# Mutations in a minibinder against a bacterial pyridoxamine 5'-phosphate oxidase N-terminal domain-containing protein

Target sequence: MPPLKPDELHAFLTTGRHILKLATLTPDGWPYIVPVWYIYDGSAFTILARPKNRWVAYIEADPRVSLCIDTVEAPYTRVLVKGRAEIVDPQWIGPWQDLAVRYLGAEAGQAYYEETKMMPRVNIRIAPQEVTTWGGGGWHPRYRS

Starting 84-residue minibinder: GLSEEEMEKLVEKAQRYIAIALVIYTAAKEAGKTYNEAIDVAAEVFKGLGVKSKETVRELVFMALLPPSQYSDEDLRELARKVR

In silico complex, binder last:
């Protein structure tokens, strides 16, 4: 399966409601993986967490992360990212409204945002250092000969 | 407050209520109801289960729609106290 072209990658990351699987490192070096919502702005991924999510502490201790964004069913599209997570200004809740509306839709997402906008959140930005992609164009037709 | 055993039972109850809320909400949405109408349907069912606050019903629905990593254990415990 060929890698995604730049425009295909951008479209995949920005137009769907794919779940980002975030891999972190525990203090004793074990992988810890969490599924999260995300926004991609063309340069980096933004995710939001609650301050007491245990994996926030893992990122604070070791900012090295891996990301996997993929499709649930065939044909499988896969985006793998290596990067470092940065915790940005916690006084600004980041794109929480945008995240809620993206994943829950306009009506439910707006209602959820209004109900939760005063709750503290940790804004995490991840700029890719390495990206590997696998196109979702399906199994090669000639494979069956 | 609550003992750890009492809190565990309450969290289990909340998780069951979250599952019920998901079923009601999605069925209403599939029937063409708006968000507000679907919440109203759920609120009527949950009134019979002792949850009188529509705000709490919305919280149950949203917990079902979030990836678990988008809320903390304390957020779940707080919701569990509301369905006591």

The target site combined a helical face (L104, E107, A108, A111, Y112, E115), a hydrophobic stretch (V34 to W37) and a basic, polar segment (R50 to R54). The binder met these with helices 2 and 3, the loop after helix 3, and helix 4, respectively. All structures and binding changes described here were computed rather than measured. Each step mutated the parent sequence, meaning the best binder up to that point.

## E55N/F62Q

With E55N/F62Q, predicted association deteriorated sharply. In helix 3, binder E55 had no stable contact, whereas F62 had rested on target L104, A111 and Y112. A smaller, polar glutamine may have covered that surface poorly, but the variant could not be placed reliably.

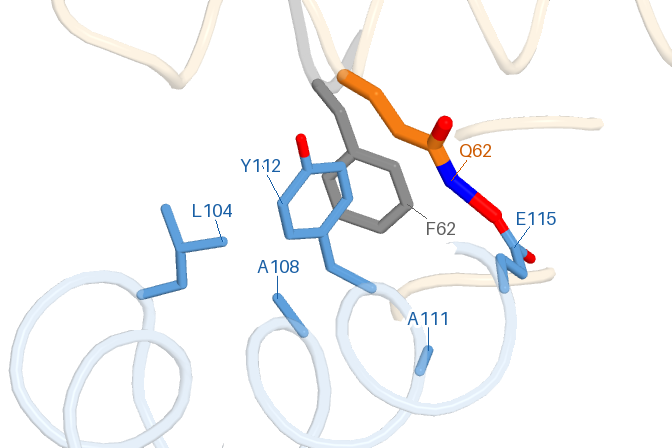
F62Q beside target L104, A111 and Y112, with the old side chain gray, the new one orange and target residues blue. Each close-up shows one of several predicted models, with close polar atoms joined by dashes; the text goes by what most predictions agree on, which may be fewer bonds.

## Y35F/F62P/D75F

Y35F/F62P/D75F reduced predicted binding. Binder Y35 had lain against target E107, A108 and A111, and D75 had paired with target R50. The new pose was uncertain; losing that charge pair or straining helix 3 with proline could each have contributed.

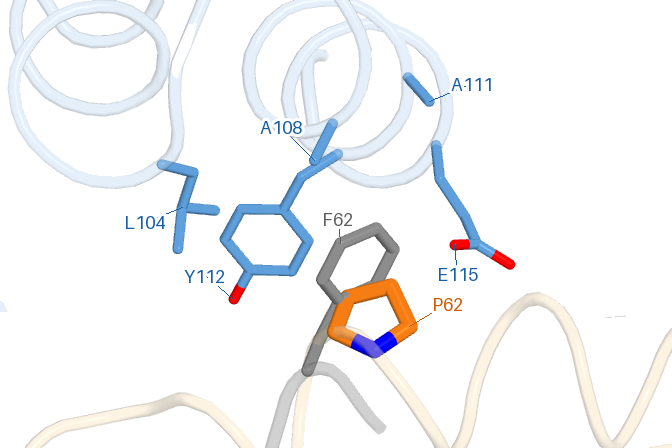
F62P overlaid on the parent's pose, near target L104, A111 and Y112.

## E59Y/L66F/S69E

The computed verdict on E59Y/L66F/S69E was strongly unfavorable. Binder E59 had no lasting contact, but in the loop L66 had touched target W37 and Y112, and S69 had hydrogen-bonded to the target P35 backbone. Larger residues may have crowded the loop, though no dependable pose emerged.

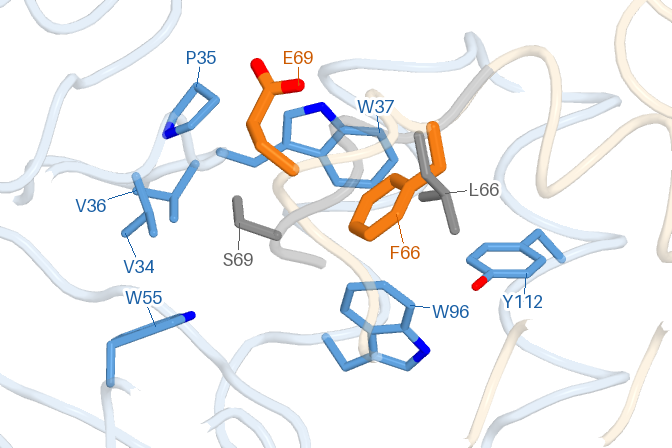
S69E and L66F overlaid on the parent's pose, near target P35, W37 and Y112.

## E59R/Y71L

By the model's reckoning, E59R/Y71L bound more weakly than the parent sequence. Binder Y71 had bonded to target N53 through its backbone, which leucine could also do. With the pose unresolved, the contacts did not explain the loss.

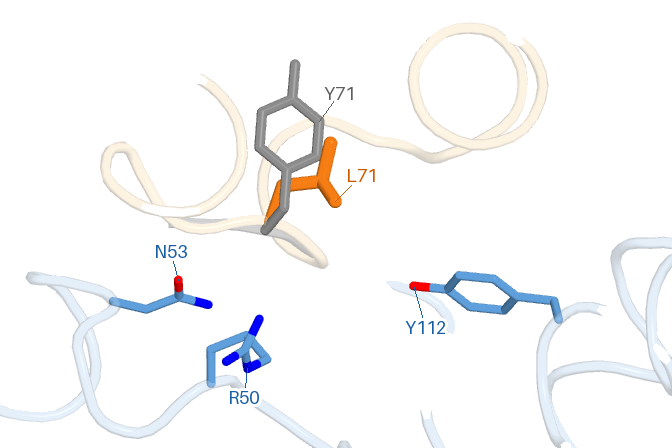
Y71L near target R50, N53 and Y112.

## L66I/Q70M

With L66I/Q70M, modelled association improved greatly. Binder I66 kept leucine's contacts with target W37 and Y112. M70 gave up glutamine's hydrogen bond to the target L48 backbone but extended its packing from V36 to W37 and W96, and binder S69 gained a backbone bond to target W55. Flexible, nonpolar methionine plausibly suited the tryptophans, although neither mutation was tested alone. Both were carried forward.

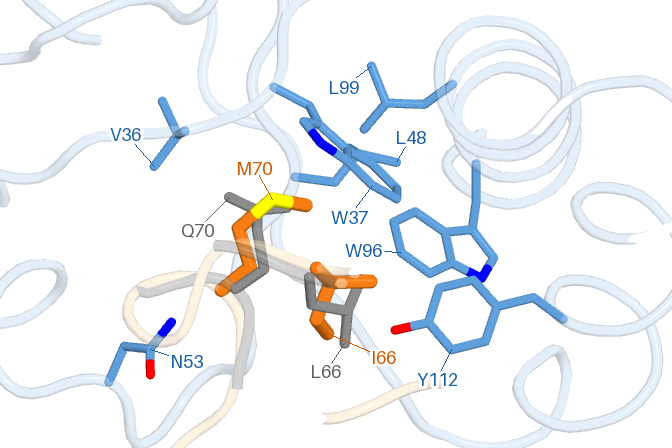
Q70M and L66I among target V36, W37, W96 and Y112.

## Y35F/E78D

Y35F/E78D boosted predicted binding, and both mutations were retained. In helix 2, binder F35 kept tyrosine's backbone bond to target E107 and its packing against E107, A108 and A111. Position 78 stayed clear of the target, so the contacts left the gain unexplained.

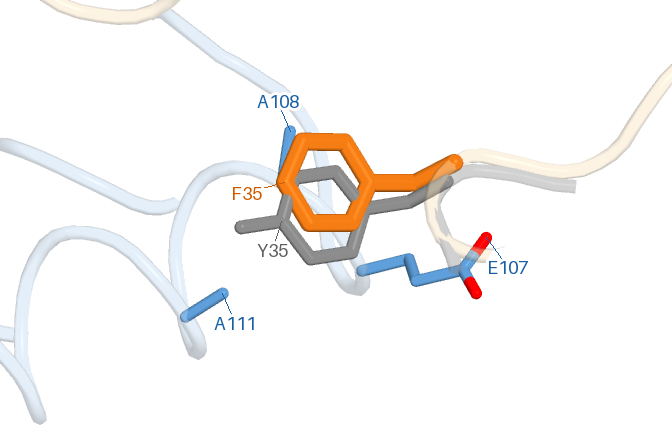
Y35F beside target E107, A108 and A111.

## E59K/S69E

E59K/S69E was predicted to be unfavorable. Binder K59 formed a new salt bridge with target E115. E69 kept its backbone bonds and added packing against target P35, but lost serine's hydrogen bond to that residue's backbone. Glutamate cannot donate such a bond, which may have outweighed the new charge pair.

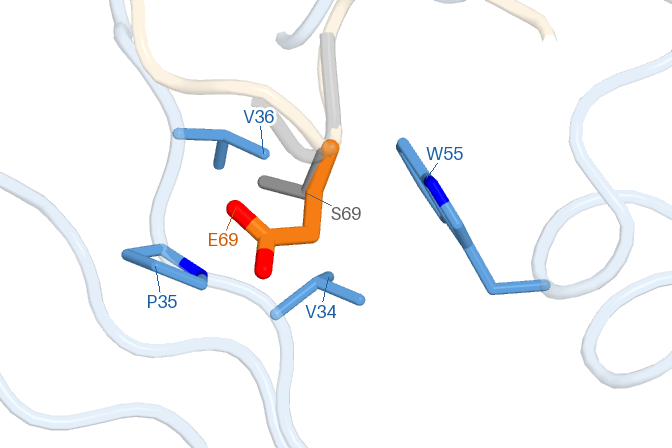
S69E beside target V34, P35, V36 and W55.

## F62V/M70Y/E74Q

The model rated F62V/M70Y/E74Q a far weaker binder than the parent sequence and found no credible pose. Valine shortened the binder side chain facing target A111, Y112 and E115, tyrosine put a rigid ring beside the target tryptophans, and glutamine removed the charge paired with target K52. Any of these could have been costly.

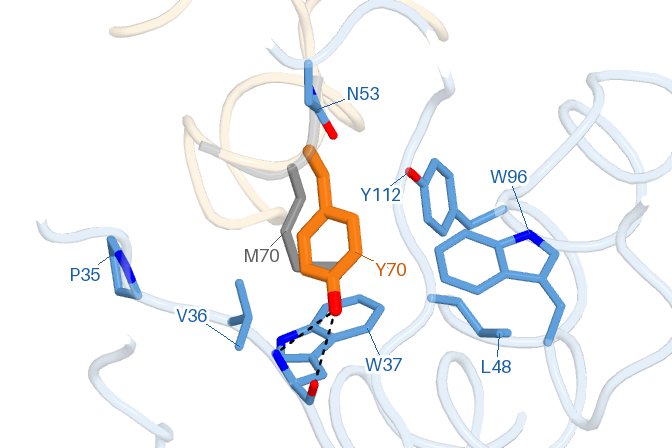
M70Y near target V36, W37 and W96.

## T34R/L65D

With T34R/L65D, predicted association fell steeply, and the pose became uncertain. Binder T34 and L65 had only grazed target E107 and L104, respectively. Aspartate may have been ill suited to the nonpolar surroundings of L104 and to helix 3.

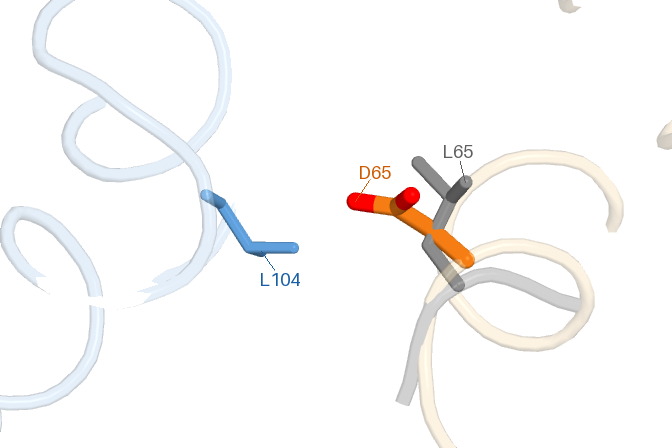
L65D overlaid on the parent's pose, near target L104.

## F35Y/D75E

F35Y/D75E lowered computed binding. Binder Y35 reproduced phenylalanine's contacts, and E75 kept the salt bridge to target R50 while also packing against it. Elsewhere, binder K29 paired with target E107 and M70 lost touch with target W96. These shifts offered no clear cause.

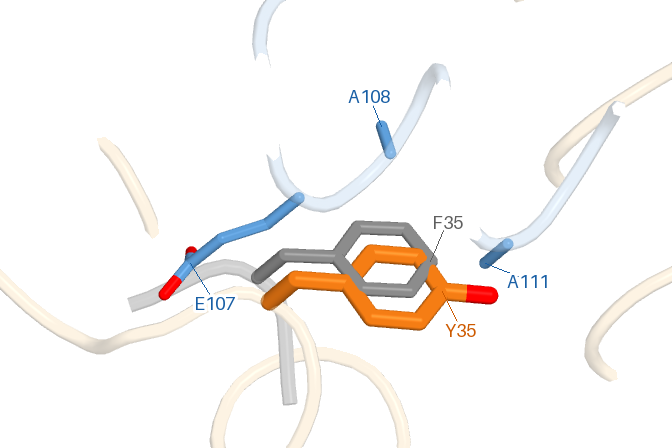
F35Y beside target E107, A108 and A111.

## R58M/F62N

The prediction for R58M/F62N was strongly unfavorable. Binder M58 still touched target E115 but lacked arginine's salt bridge. N62 reached only target Y112, where phenylalanine had also covered A111 and E115. Helix 3 thus lost both charge and reach, which a new pairing of binder K29 with target E107 apparently did not offset.

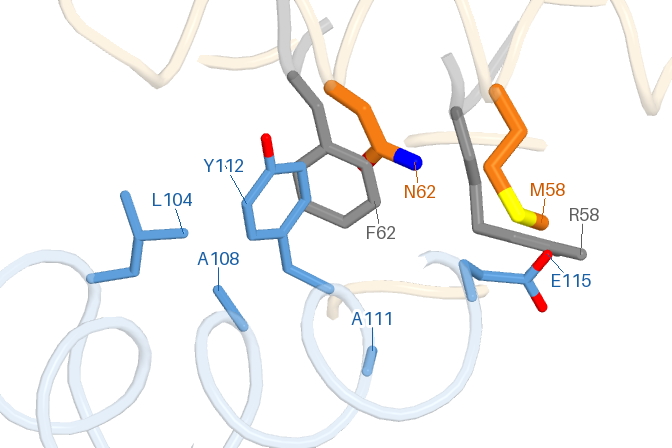
F62N and R58M facing target A111, Y112 and E115.

## T34S/F35Y/F62R

By the model's reckoning, T34S/F35Y/F62R bound more strongly and became the parent sequence. Binder S34, like threonine, only brushed target E107. Y35 now packed against and hydrogen-bonded to target E115, while R62 traded phenylalanine's A111 contact for a salt bridge to E115 and a backbone hydrogen bond with Y112.

Binder K29 paired with target E107, L65 met Y112, and I66 shifted from Y112 to W96, which M70 left. Arginine's length and charge probably suited the acidic helix face, though the contributions were not separated.

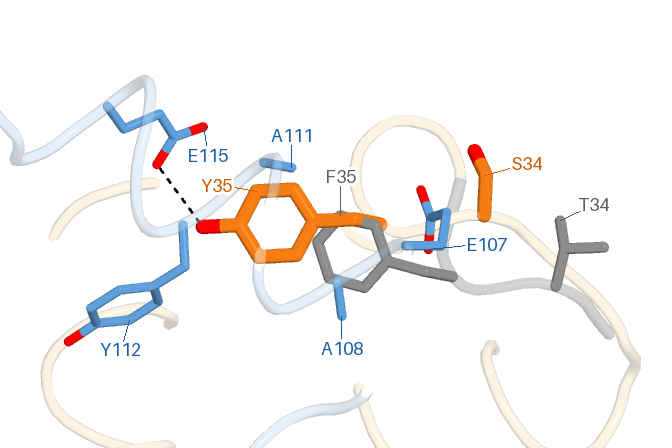
F35Y and T34S near target E107, A111 and E115.

## R58N/L65V

With R58N/L65V, modelled association worsened greatly. Binder N58 offered target E115 a hydrogen bond in place of a salt bridge, and Y35 lost its hold on E115. V65 touched target L104 as well as Y112, but valine is a poor helix former. Weaker pairing around E115 was a plausible cause.

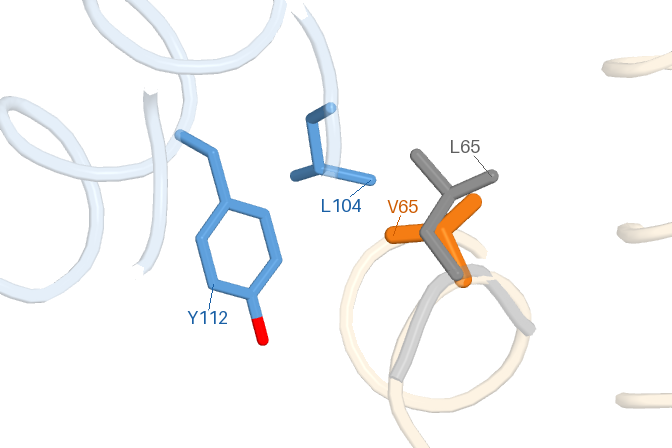
L65V beside target L104 and Y112.

## Y25A/I66M/D73N

Y25A/I66M/D73N cut predicted binding sharply. Binder A25 lost tyrosine's marginal contact with target A108, while M66 kept target W37 and W96 and added Y112. N73 gave up aspartate's salt bridge to target R54, and binder K29 lost target E107 and lay near the like-charged target R17. Poorer electrostatics may have outweighed the extra packing.

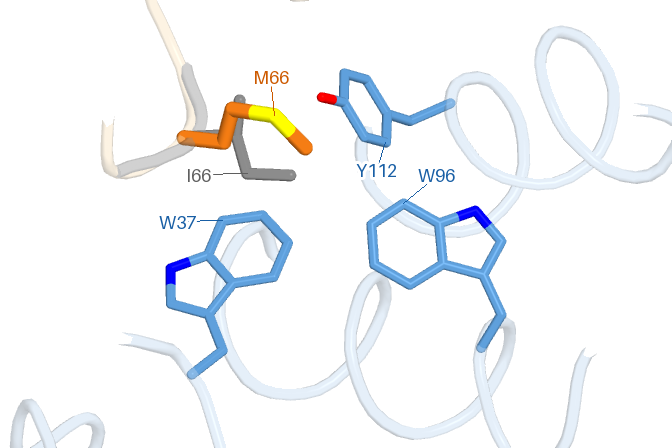
I66M among target W37, W96 and Y112.

## L65K/I66M

The computed call on L65K/I66M was strongly unfavorable. Binder L65 had rested on target Y112, and I66 on W37 and W96. Lysine may have brought an unwelcome charge to this nonpolar patch, but no trustworthy pose was available to show it.

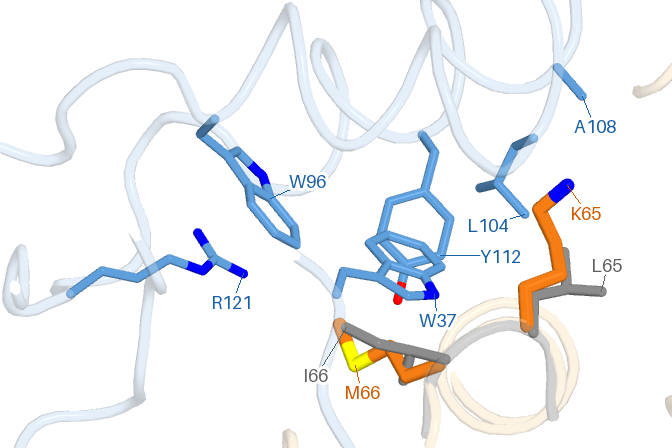
I66M and L65K overlaid on the parent's pose, near target W37, W96, L104 and Y112.

## K29R/L65P

The model judged K29R/L65P a much weaker binder than the parent sequence. In helix 1, binder R29 preserved the salt bridge to target E107. P65 touched target L104 instead of Y112, and I66 moved from W96 to Y112 as M70 regained W96. Proline may have distorted the end of helix 3.

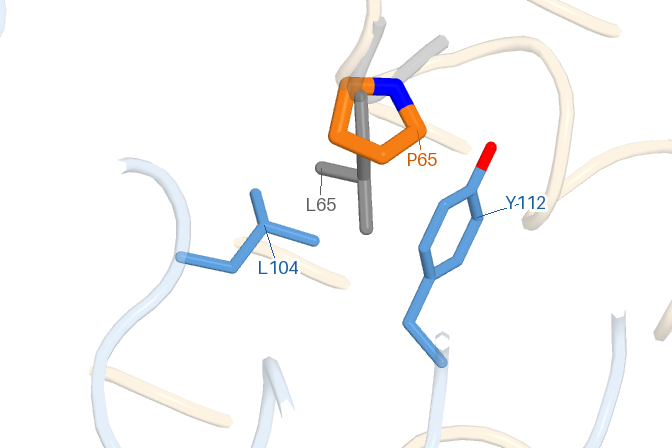
L65P near target L104 and Y112.

## The final design and the target's preferences

The best design came from the T34S/F35Y/F62R step. It had a confidently modelled interface and was predicted to bind far better than the start, from which it differed by T34S/F62R/L66I/Q70M/E78D.

Final sequence: GLSEEEMEKLVEKAQRYIAIALVIYTAAKEAGKSYNEAIDVAAEVFKGLGVKSKETVRELVRMALIPPSMYSDEDLRDLARKVR

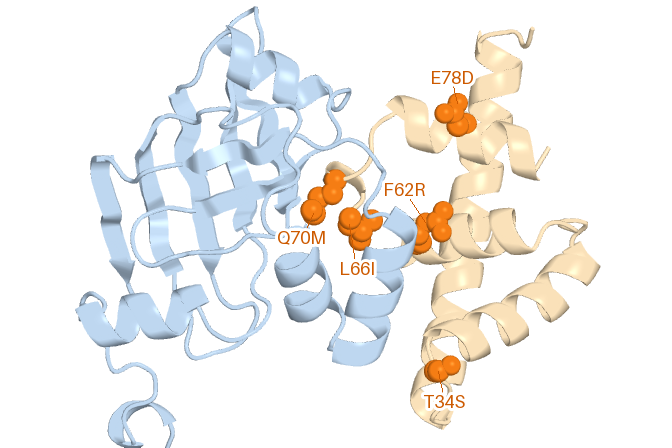
The final complex, with the target pale blue, the binder pale orange and side chains that differ from the start as orange spheres.

The predictions favored a hydrophobic binder loop, with I66, P67 and M70 against target V36, W37 and W96, and a small hydrogen-bond donor, S69, at the P35 backbone. On the target's helical face, they favored positive binder residues (K29 toward E107, R58 and R62 toward E115), an aromatic ring at 35 over A108 and A111, and leucine at 65 beside Y112. In helix 4, they favored acidic D73, E74 and D75 opposite target R54, K52 and R50.

Because mutations always came in groups, these preferences were inferred rather than isolated. On that basis, the predictions argued against neutralizing those charge pairs, placing residues smaller than phenylalanine or arginine at 62, putting glutamate at 69, introducing proline into helix 3, or replacing L65 with a charged or β-branched residue.